The target is the DUF2141 domain-containing protein of Pseudomonas sp. TTU2014-080ASC.

Target sequence: MGRQSYAGDVLVTVEGIQATATLYGALVNSTSGDWAQPALQVSRNEGETLHFADVPAGEYAIQVFQDLNGNAELDQSRRGVPLEPVGFSGNPSLFNGKPSADKARFEHGSADTQVSIRLRQPKKRN

Starting minibinder sequence: QDYDAILADIFGKMGNYRYAKRLLRRVVRAARKSGRADRRLKRALRRSFKKNPAARFMYFNVLLDQ

A model of the two together, with the target as the first chain:
């Protein structure tokens, strides 16, 4: 048994999608603090799911956002750009803003892991 | 400001992710003081994200931290 055969996928179902737009997801170690380390994998989809392939067993966190308006349009006003919907694995409270990665921690074994993430509008911090 | 050049330099430093993120935060904050600068920065960001998708998450986290 010398092969690395114990890396399953992480499959994300994103709930609460209100508008058609691109989903972006980043998989990180759960110890990434304020998400200030490079993503281990990134995923992009025009639908309601995200897929991270061949993830070794461990503890991870996922952040997701939906890019409703990702371009610098010809809008001459500095107002009107909405906050983009965001979600985090484990669906932690966003009352105090962006959670640290450890608050979004989930375990992933050697088999595929299913993660359900709800998109939310984050509240502004005081 | 040549935001394409500035962003290329910042994103070329992503081996030191925390440092690159701090540089990006400064540029974003400075540009937000002017509507014209903000629009020009966002256009340059869009071009950079096509080449470097991971940079998009760095920007996203800069926005969430504000």
């Amino acid at each position: 048994m010398g092969r690395q055969s114990y890396a399953g996928d992480v499959l994300v179902t994103v709930e609460g999608i209100q508008a058609t737009a691109t989903l972006y997801g980043a998989l990180v170690n759960s110890t990434s603090g304020d998400w200030a380390q490079p993503a281990l994998q990134v995923s992009r989809n025009e639908g309601e799911t995200l897929h991270f392939a061949d993830v070794p067993a461990g503890e991870y966190a996922i952040q997701v956002f939906q890019d409703l308006n990702g371009n610098a349009e010809l809008d001459q006003s500095r107002r009107g750009v909405p906050l983009e919907p965001v979600g985090f694995s484990g669906n932690p409270s966003l009352f105090n803003g962006k959670p640290s990665a450890d608050k979004a921690r989930f375990e992933h074994g050697s088999a595929d892991t299913q993660v359900s993430i709800r998109l939310r509008q984050p509240k502004k911090r005081n | 400001q040549d935001y394409d050049a500035i962003l290329a330099d910042i994103f070329g430093k992503m081996g030191n992710y925390r440092y690159a993120k701090r540089l990006l935060r400064r540029v974003v904050r400075a540009a937000r003081k002017s509507g014209r600068a903000d629009r020009r920065l966002k256009r340059a960001l869009r071009r950079s994200f096509k080449k470097n998708p991971a940079a998009r998450f760095m920007y996203f986290n800069v926005l969430l931290d504000q």

Every structure and outcome below comes from computational prediction, not from an assay.

## Step 1

Pro53Ala and Phe60His both alter helix 4 of the binder. In the starting design, the first template, Pro53 makes no lasting contact, while Phe60 rests on target Gln63, Phe65 and Val86. The predicted outcome is a large loss of affinity. No reliable pose emerges. Placing a polar ring on a partly hydrophobic patch may be costly, but the proline mutation could also contribute.

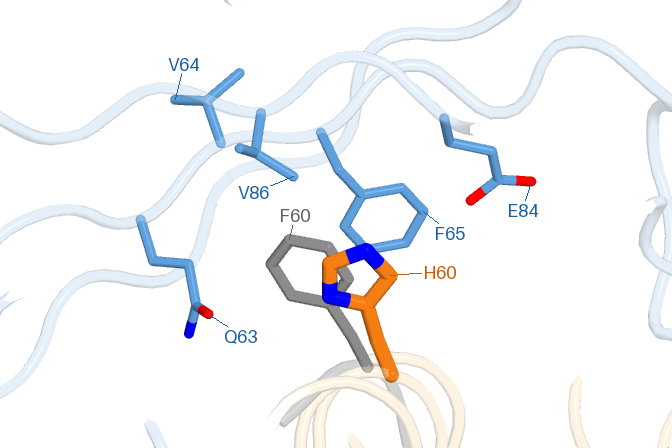
Phe60His near target Gln63, Phe65 and Val86, with the old side chain gray, the new one orange and target residues blue. Only one of the repeated predictions is pictured each time, with dashes for its possible hydrogen bonds; the text goes by what most predictions agree on, which may be fewer bonds.

## Step 2

Phe57Ile and Phe60Ile replace neighboring rings on helix 4. Phe57 covers target Tyr24, Gly25, Ala26, Val42, Gln63 and Phe65, the last two shared with Phe60. With these mutations, engagement will likely be impaired. The binder shifts, Ile57 keeps Ala26, Val42 and Phe65, and Ile60 keeps only Phe65. Binder Leu63 reaches target Leu83, apparently too little compensation for the lost packing.

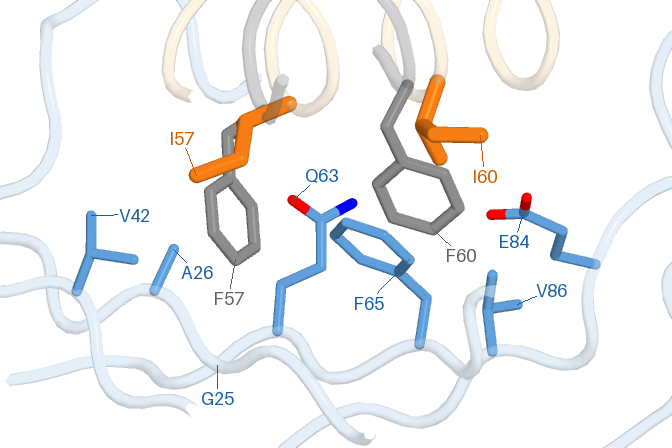
Phe57Ile and Phe60Ile with target Ala26, Val42, Gln63 and Phe65.

## Step 3

Arg46Phe changes a helix 3 residue that grazes target Gly70 and Asn71, and Phe57Glu changes the ring over target Ala26, Val42 and Phe65. This variant is likely a far poorer binder than the template. It cannot be placed with confidence, plausibly because burying a carboxylate against nonpolar groups is unfavorable.

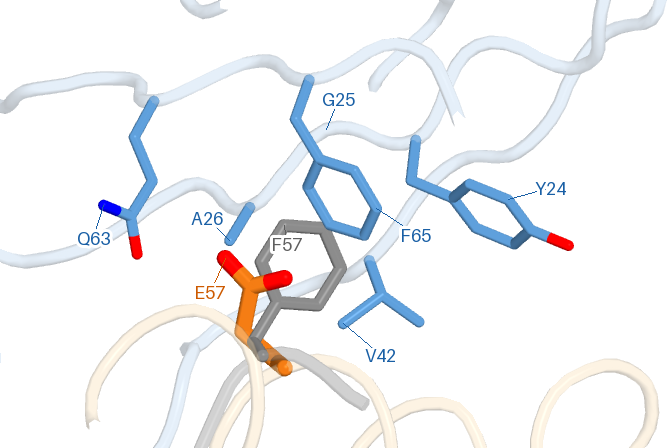
Phe57Glu, overlaid on the earlier pose, with target Tyr24, Ala26, Val42 and Phe65.

## Step 4

Ala54Gln and Leu64Met lie on helix 4, where Ala54 just brushes target Val42 and Leu64 contacts target Val86 and Lys98. Their predicted effect on binding is an improvement. Gln54 lies against target Pro38 and Ala39 and hydrogen-bonds to the Ala39 backbone, Met64 retains only Lys98, and binder Tyr59 meets target Leu74. Glutamine's reach is an attractive explanation, though neither mutation is tested alone. This variant becomes the template.

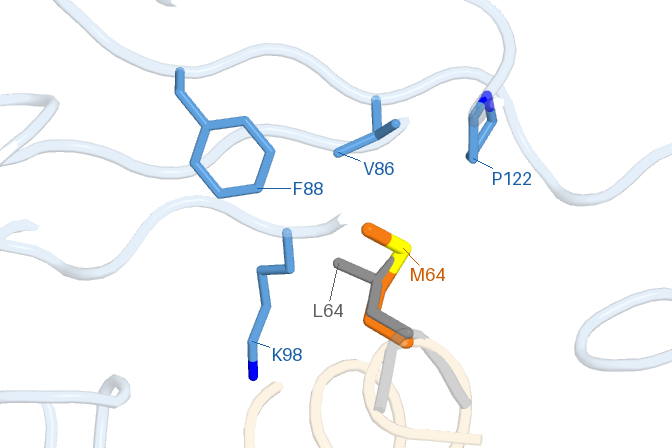
Leu64Met with target Val86, Phe88 and Lys98.

## Step 5

Lys42Arg affects a helix 3 residue in faint contact with target Ala72 and Asp75, and Leu63Ile a helix 4 residue against target Leu74. Predicted affinity stands below that of the template. Arg42 meets target Glu73, Ile63 adds target Pro82, and further contacts form elsewhere, so the contacts do not explain the decline.

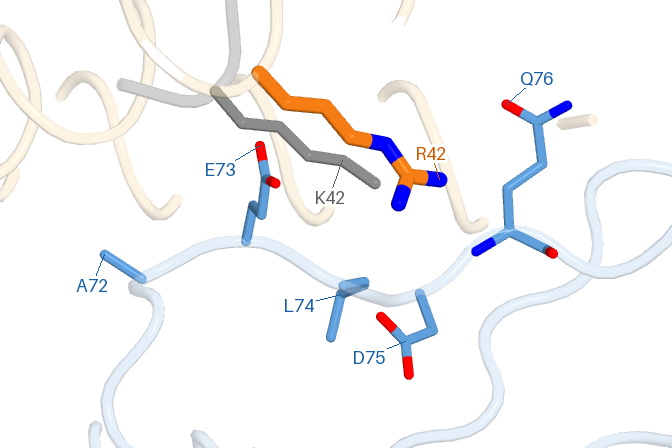
Lys42Arg beside target Ala72, Glu73 and Asp75.

## Step 6

Gln54Ser shortens the side chain bonded to the target's Ala39 backbone. Asp65Glu lengthens one that pairs with target Lys98 near the like-charged target Asp34. The prediction is a large loss of affinity, with no dependable pose. Serine is probably too short to replace glutamine, but the template's predecessor managed with alanine here, so Glu65 is also suspect.

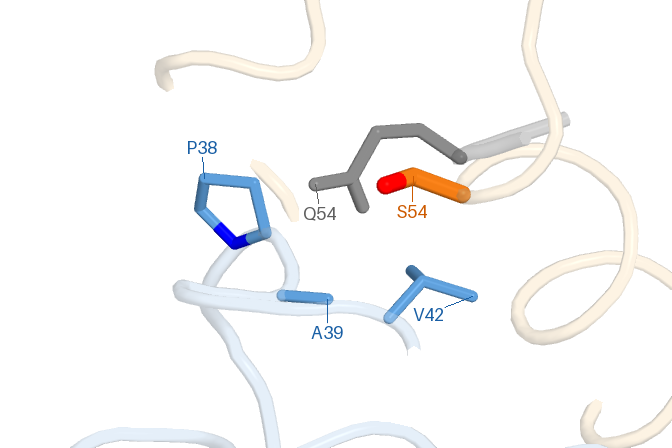
Gln54Ser with target Pro38, Ala39 and Val42.

## Step 7

Arg18Leu alters a helix 2 residue that skims target Ala36. Asn61Val alters a helix 4 residue that touches target Trp35 and hydrogen-bonds to target Gln63 and Lys98. Engagement will likely be severely impaired. The model finds no convincing pose. Valine's side chain cannot form the amide's hydrogen bonds, which may account for this.

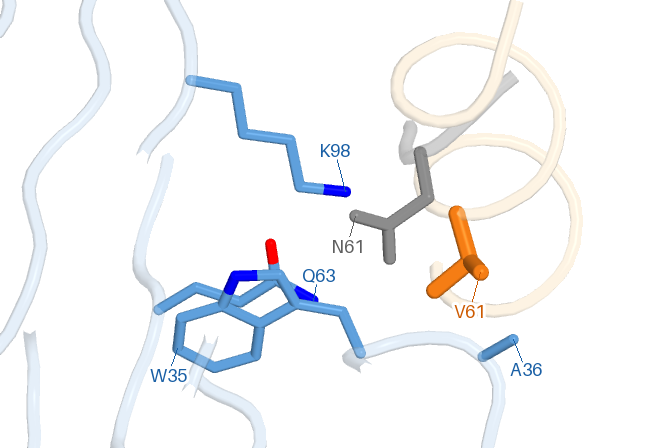
Asn61Val among target Trp35, Gln63 and Lys98.

## Step 8

Asn61Ser puts a hydroxyl in place of that amide, and Met64Leu restores the original residue beside target Lys98. The result is likely a much poorer binder. Ser61 bonds only to Lys98, and the salt bridge from binder Asp65 to Lys98 disappears. Leu64 regains target Val86, and binder Arg18 pairs with target Asp34. Since leucine served in the starting design, the broken polar network is the likelier cause.

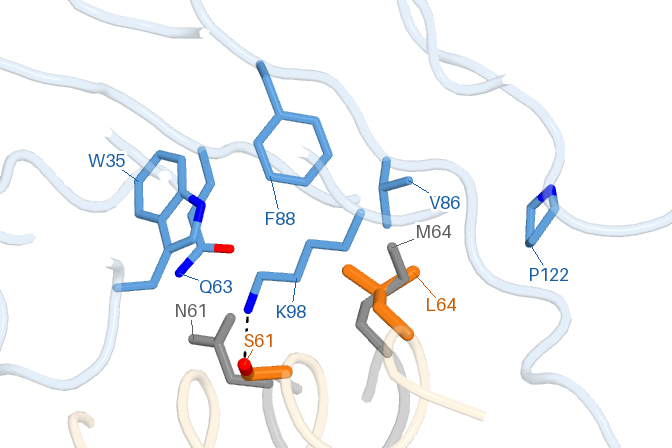
Asn61Ser and Met64Leu with target Trp35, Gln63, Val86 and Lys98.

## Step 9

Gly15Lys changes a loop residue with no stable target contact, and Phe60Leu the ring on target Gln63, Phe65 and Val86. The computed effect on binding is a large reduction. Leu60 keeps those partners and Lys15 gains none, but the binder moves and its Asp65 loses target Lys98. Leucine may fit differently, or the loop may need glycine's flexibility.

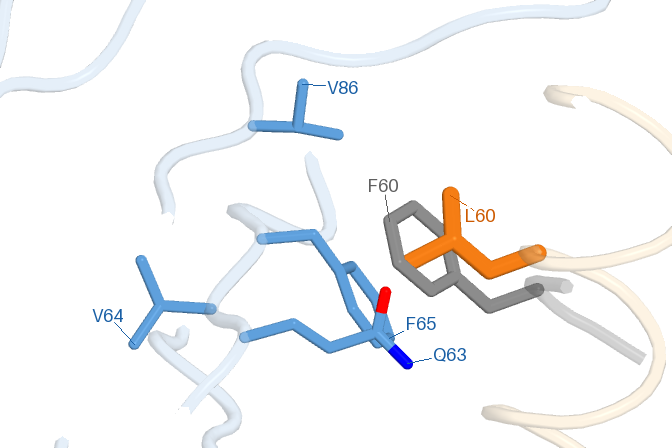
Phe60Leu with target Gln63, Phe65 and Val86.

## Step 10

Arg56Lys and Met64Glu both fall on helix 4. Arg56 lies on target Tyr24 and Phe65, hydrogen-bonds to Tyr24 and forms a salt bridge with target Asp67, while Met64 leans on target Lys98. Modelled affinity stands far below the template's, and the pose is uncertain. Lysine keeps the charge but lacks the flat guanidinium group that suits aromatic neighbors. Glutamate's share of the loss is unknown.

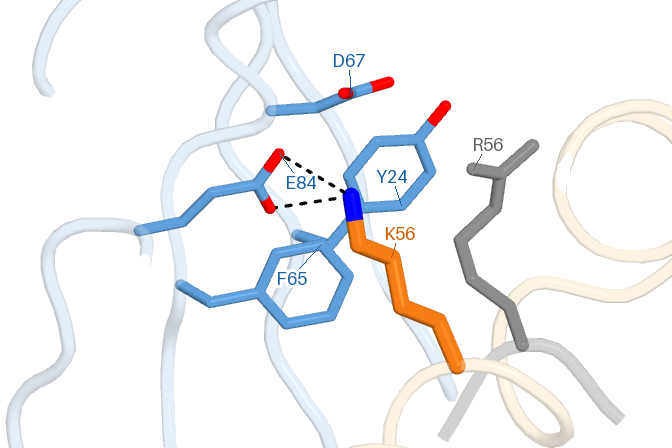
Arg56Lys with target Tyr24, Phe65 and Asp67.

## Step 11

Tyr17His alters the helix 2 ring on the target's Ala36, Gln37 and Pro38 loop, and Tyr59Thr the helix 4 ring on target Leu74. A large loss of affinity is predicted. His17 misses Pro38, Thr59 only grazes target Ala72, and the shifted binder loses contacts from Phe60 and Asn61 to target Gln63. The smaller side chains may brace the binder less well.

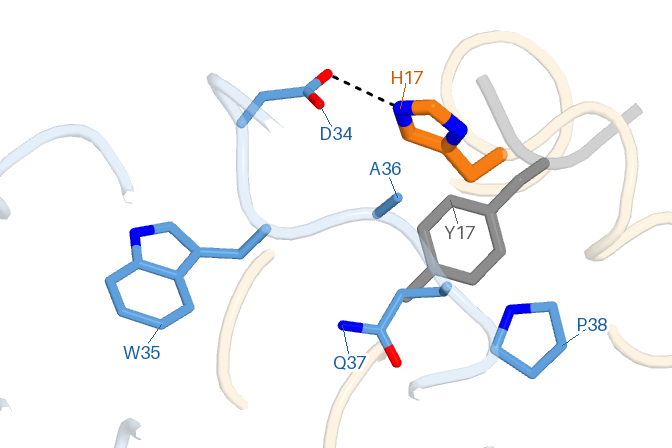
Tyr17His along target Ala36, Gln37 and Pro38.

## Step 12

Phe57Trp enlarges the ring over target Gly25, Ala26 and Phe65, while Tyr59Arg brings a charge to the position touching target Leu74. Engagement will likely be greatly impaired. No trustworthy pose results. Tryptophan may be too bulky for its site, and arginine may be a poor partner for leucine.

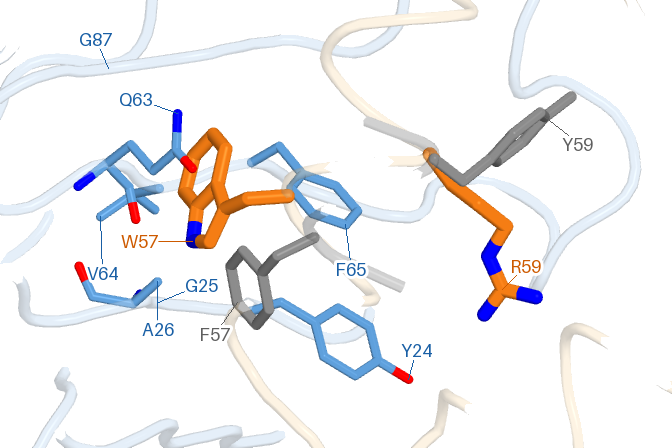
Phe57Trp and Tyr59Arg, overlaid on the earlier pose, with target Tyr24, Ala26 and Phe65.

## Step 13

Tyr17Val removes the ring on the target's Pro38 loop, and Asn61Trp replaces the amide bonded to target Gln63 and Lys98. This design is likely a far weaker binder than the template, and its placement is unresolved. Valine offers less packing surface, and tryptophan probably crowds a small polar site.

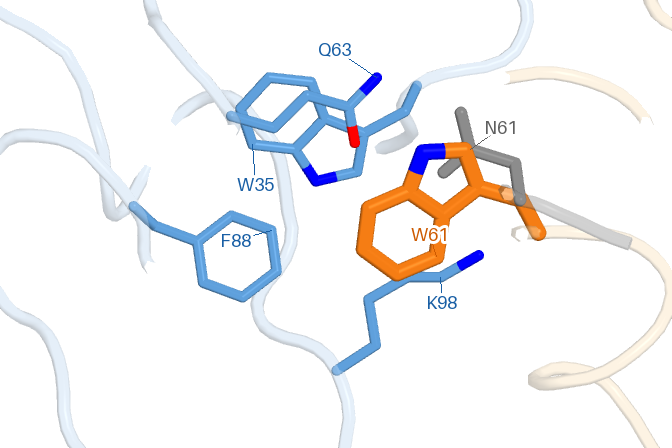
Asn61Trp with target Trp35, Gln63 and Lys98.

## Step 14

Lys21Met changes a helix 2 residue whose positive charge sits near target Lys98. Arg36Lys changes a helix 3 residue without persistent contacts. The predicted effect on binding is an improvement. Met21 settles on target Ala36, and binder Arg18 gains both Ala36 and a salt bridge to target Asp34. Lys36 still makes no contact, so relief of repulsion and added packing around position 21 are the likelier causes. Both mutations enter the template.

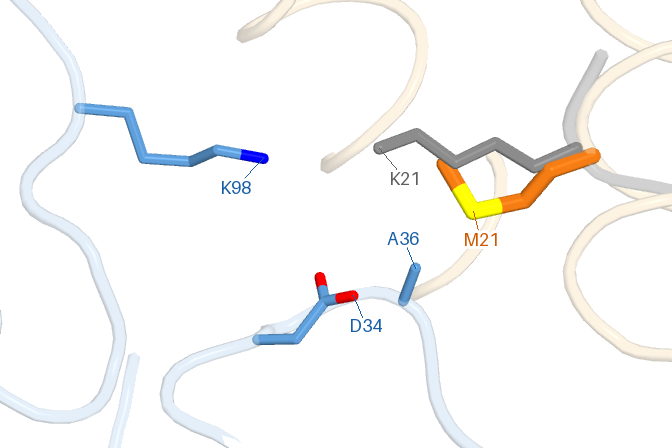
Lys21Met with target Asp34, Ala36 and Lys98.

## Step 15

Lys42Arg is now paired with Phe60His. In this template, Lys42 contacts target Ala72 and Glu73 and pairs with target Asp75, while Phe60 still covers target Gln63, Phe65 and Val86. Predicted affinity stands below the template's. Arg42 keeps only Glu73. His60 holds Phe65 and hydrogen-bonds to target Gln63 and Glu84, but binder Arg56 and Asn61 lose their bonds to target Tyr24 and Lys98, respectively. The new bonds may not repay these losses.

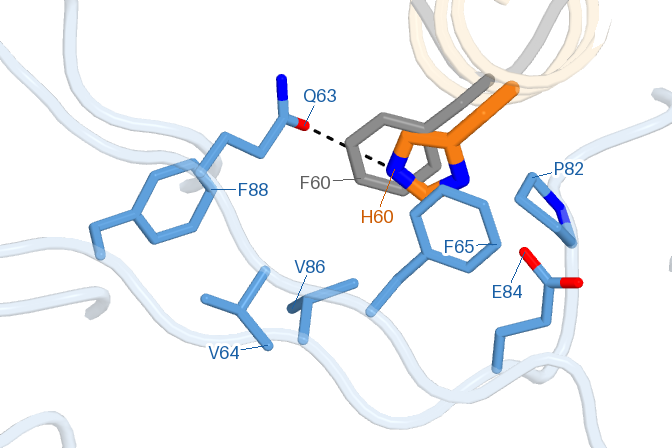
Phe60His with target Gln63, Phe65, Glu84 and Val86.

## Step 16

Asp38Glu, at a helix 3 position with no regular contact, accompanies Lys42Arg, at the partner of target Asp75. The predicted outcome is essentially no change in affinity, and the template is kept. Glu38 finds no partner, and Arg42 forms a salt bridge with target Glu73 instead. This acidic patch seems to accept either base, which points to His60 as the main liability in step 15.

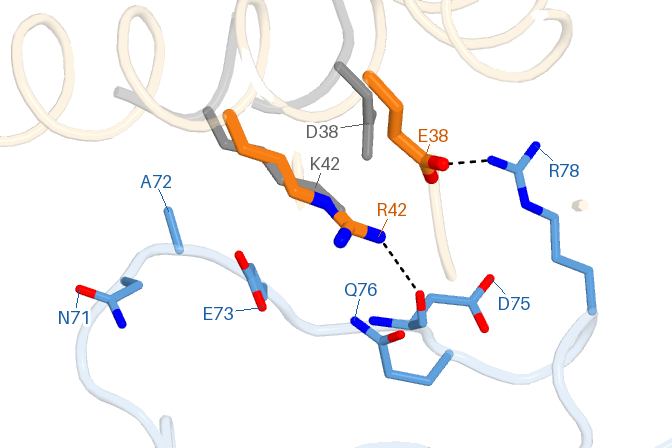
Lys42Arg and Asp38Glu near target Glu73 and Asp75.

## Step 17

Phe57Val and Phe60His replace the two rings that share target Phe65. Phe57 also covers target Tyr24, Gly25, Ala26 and Val42, and Phe60 target Gln63 and Val86. Engagement will likely be enhanced. Val57 keeps Ala26, Val42 and Phe65, while His60 touches Phe65 and hydrogen-bonds to target Glu84. The binder shifts, forming backbone hydrogen bonds from its Phe49 and Lys50 to target Arg44. His60 accompanied losses beside Phe57, so the smaller valine may permit a pose that suits it. The pair is carried forward.

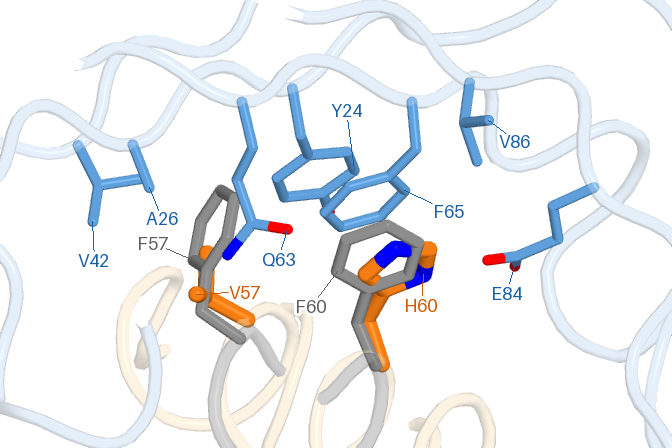
Phe57Val and Phe60His with target Ala26, Val42, Phe65 and Glu84.

## Step 18

Arg46Leu alters the residue grazing target Gly70 and Asn71. Asn61Ile replaces the amide that now bonds to target Gln63, Lys98 and the Trp35 backbone. The variant is likely a much poorer binder than the template. Leu46 reaches target Ala72, but Ile61 scarcely touches asparagine's partners, and binder Val57 loses target Phe65. Missing hydrogen bonds are again the probable cause.

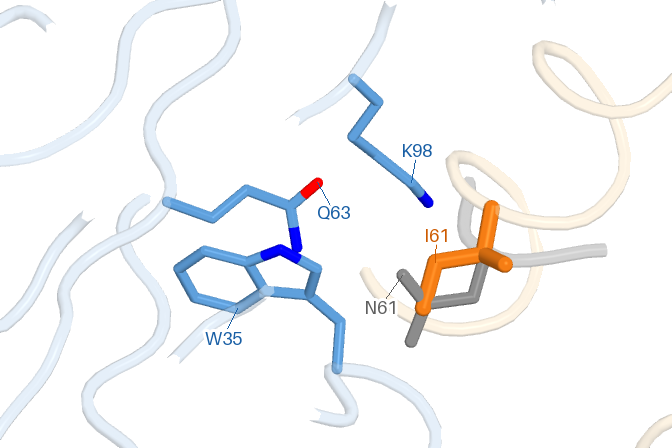
Asn61Ile with target Trp35, Gln63 and Lys98.

## Step 19

Tyr17Arg replaces the ring along target Ala36, Gln37 and Pro38, and Arg46Lys changes the light contact with target Gly70 and Asn71. The expected effect on binding is a large reduction. Lys46 rests on Asn71. Arg17 takes over target Asp34 and Ala36 from binder Arg18 and leaves Gln37 and Pro38, apparently giving up packing for no net gain in salt bridges.

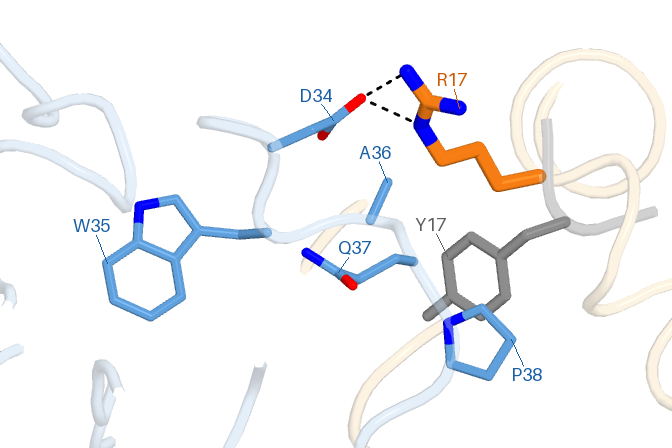
Tyr17Arg with target Asp34, Ala36, Gln37 and Pro38.

## The resulting design

The best design is that of step 17, carrying Lys21Met, Arg36Lys, Ala54Gln, Phe57Val, Phe60His and Leu64Met. It is predicted to bind far better than the starting design, with a confidently modelled interface.

Final sequence: QDYDAILADIFGKMGNYRYAMRLLRRVVRAARKSGKADRRLKRALRRSFKKNPQARVMYHNVLMDQ

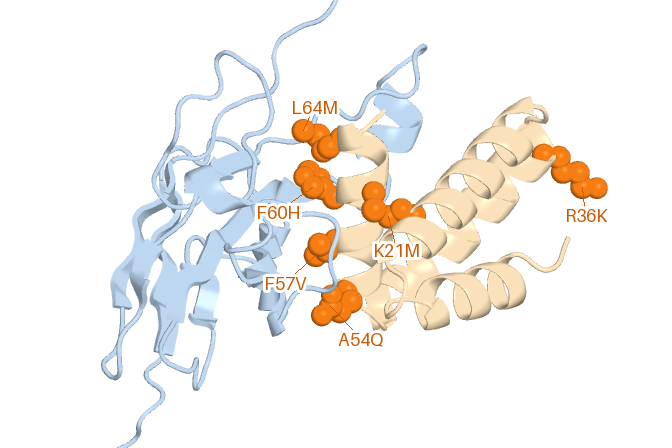
The final complex, with the target pale blue, the binder pale orange and side chains that differ from the start as orange spheres.

## What the target favors

Because the mutations come in pairs, preferences at single positions are inferences. The predictions favor an interface carried by binder helix 4. Position 61 suits asparagine, a compact donor and acceptor for target Trp35, Gln63 and Lys98, and every variant replacing it fares much worse. Position 56 suits arginine, which lies against target Tyr24 and Phe65 while pairing with Asp67 and Glu84. Position 57 needs a hydrophobic side chain over target Ala26, Val42 and Phe65, and does best as valine together with a His60 that bonds to Glu84. Gln54 reaches the target's Ala39 backbone, and Tyr59 covers target Leu74.

At the edges, the predictions favor Tyr17 on the target's Pro38 loop, Arg18 opposite target Asp34, a neutral Met21 on target Ala36, and either lysine or arginine at position 42, facing target Glu73 and Asp75. They argue against charge or extra bulk at position 57, hydrophobic residues at 61, a positive charge at 21 near target Lys98, and the loss of the tyrosine at 17.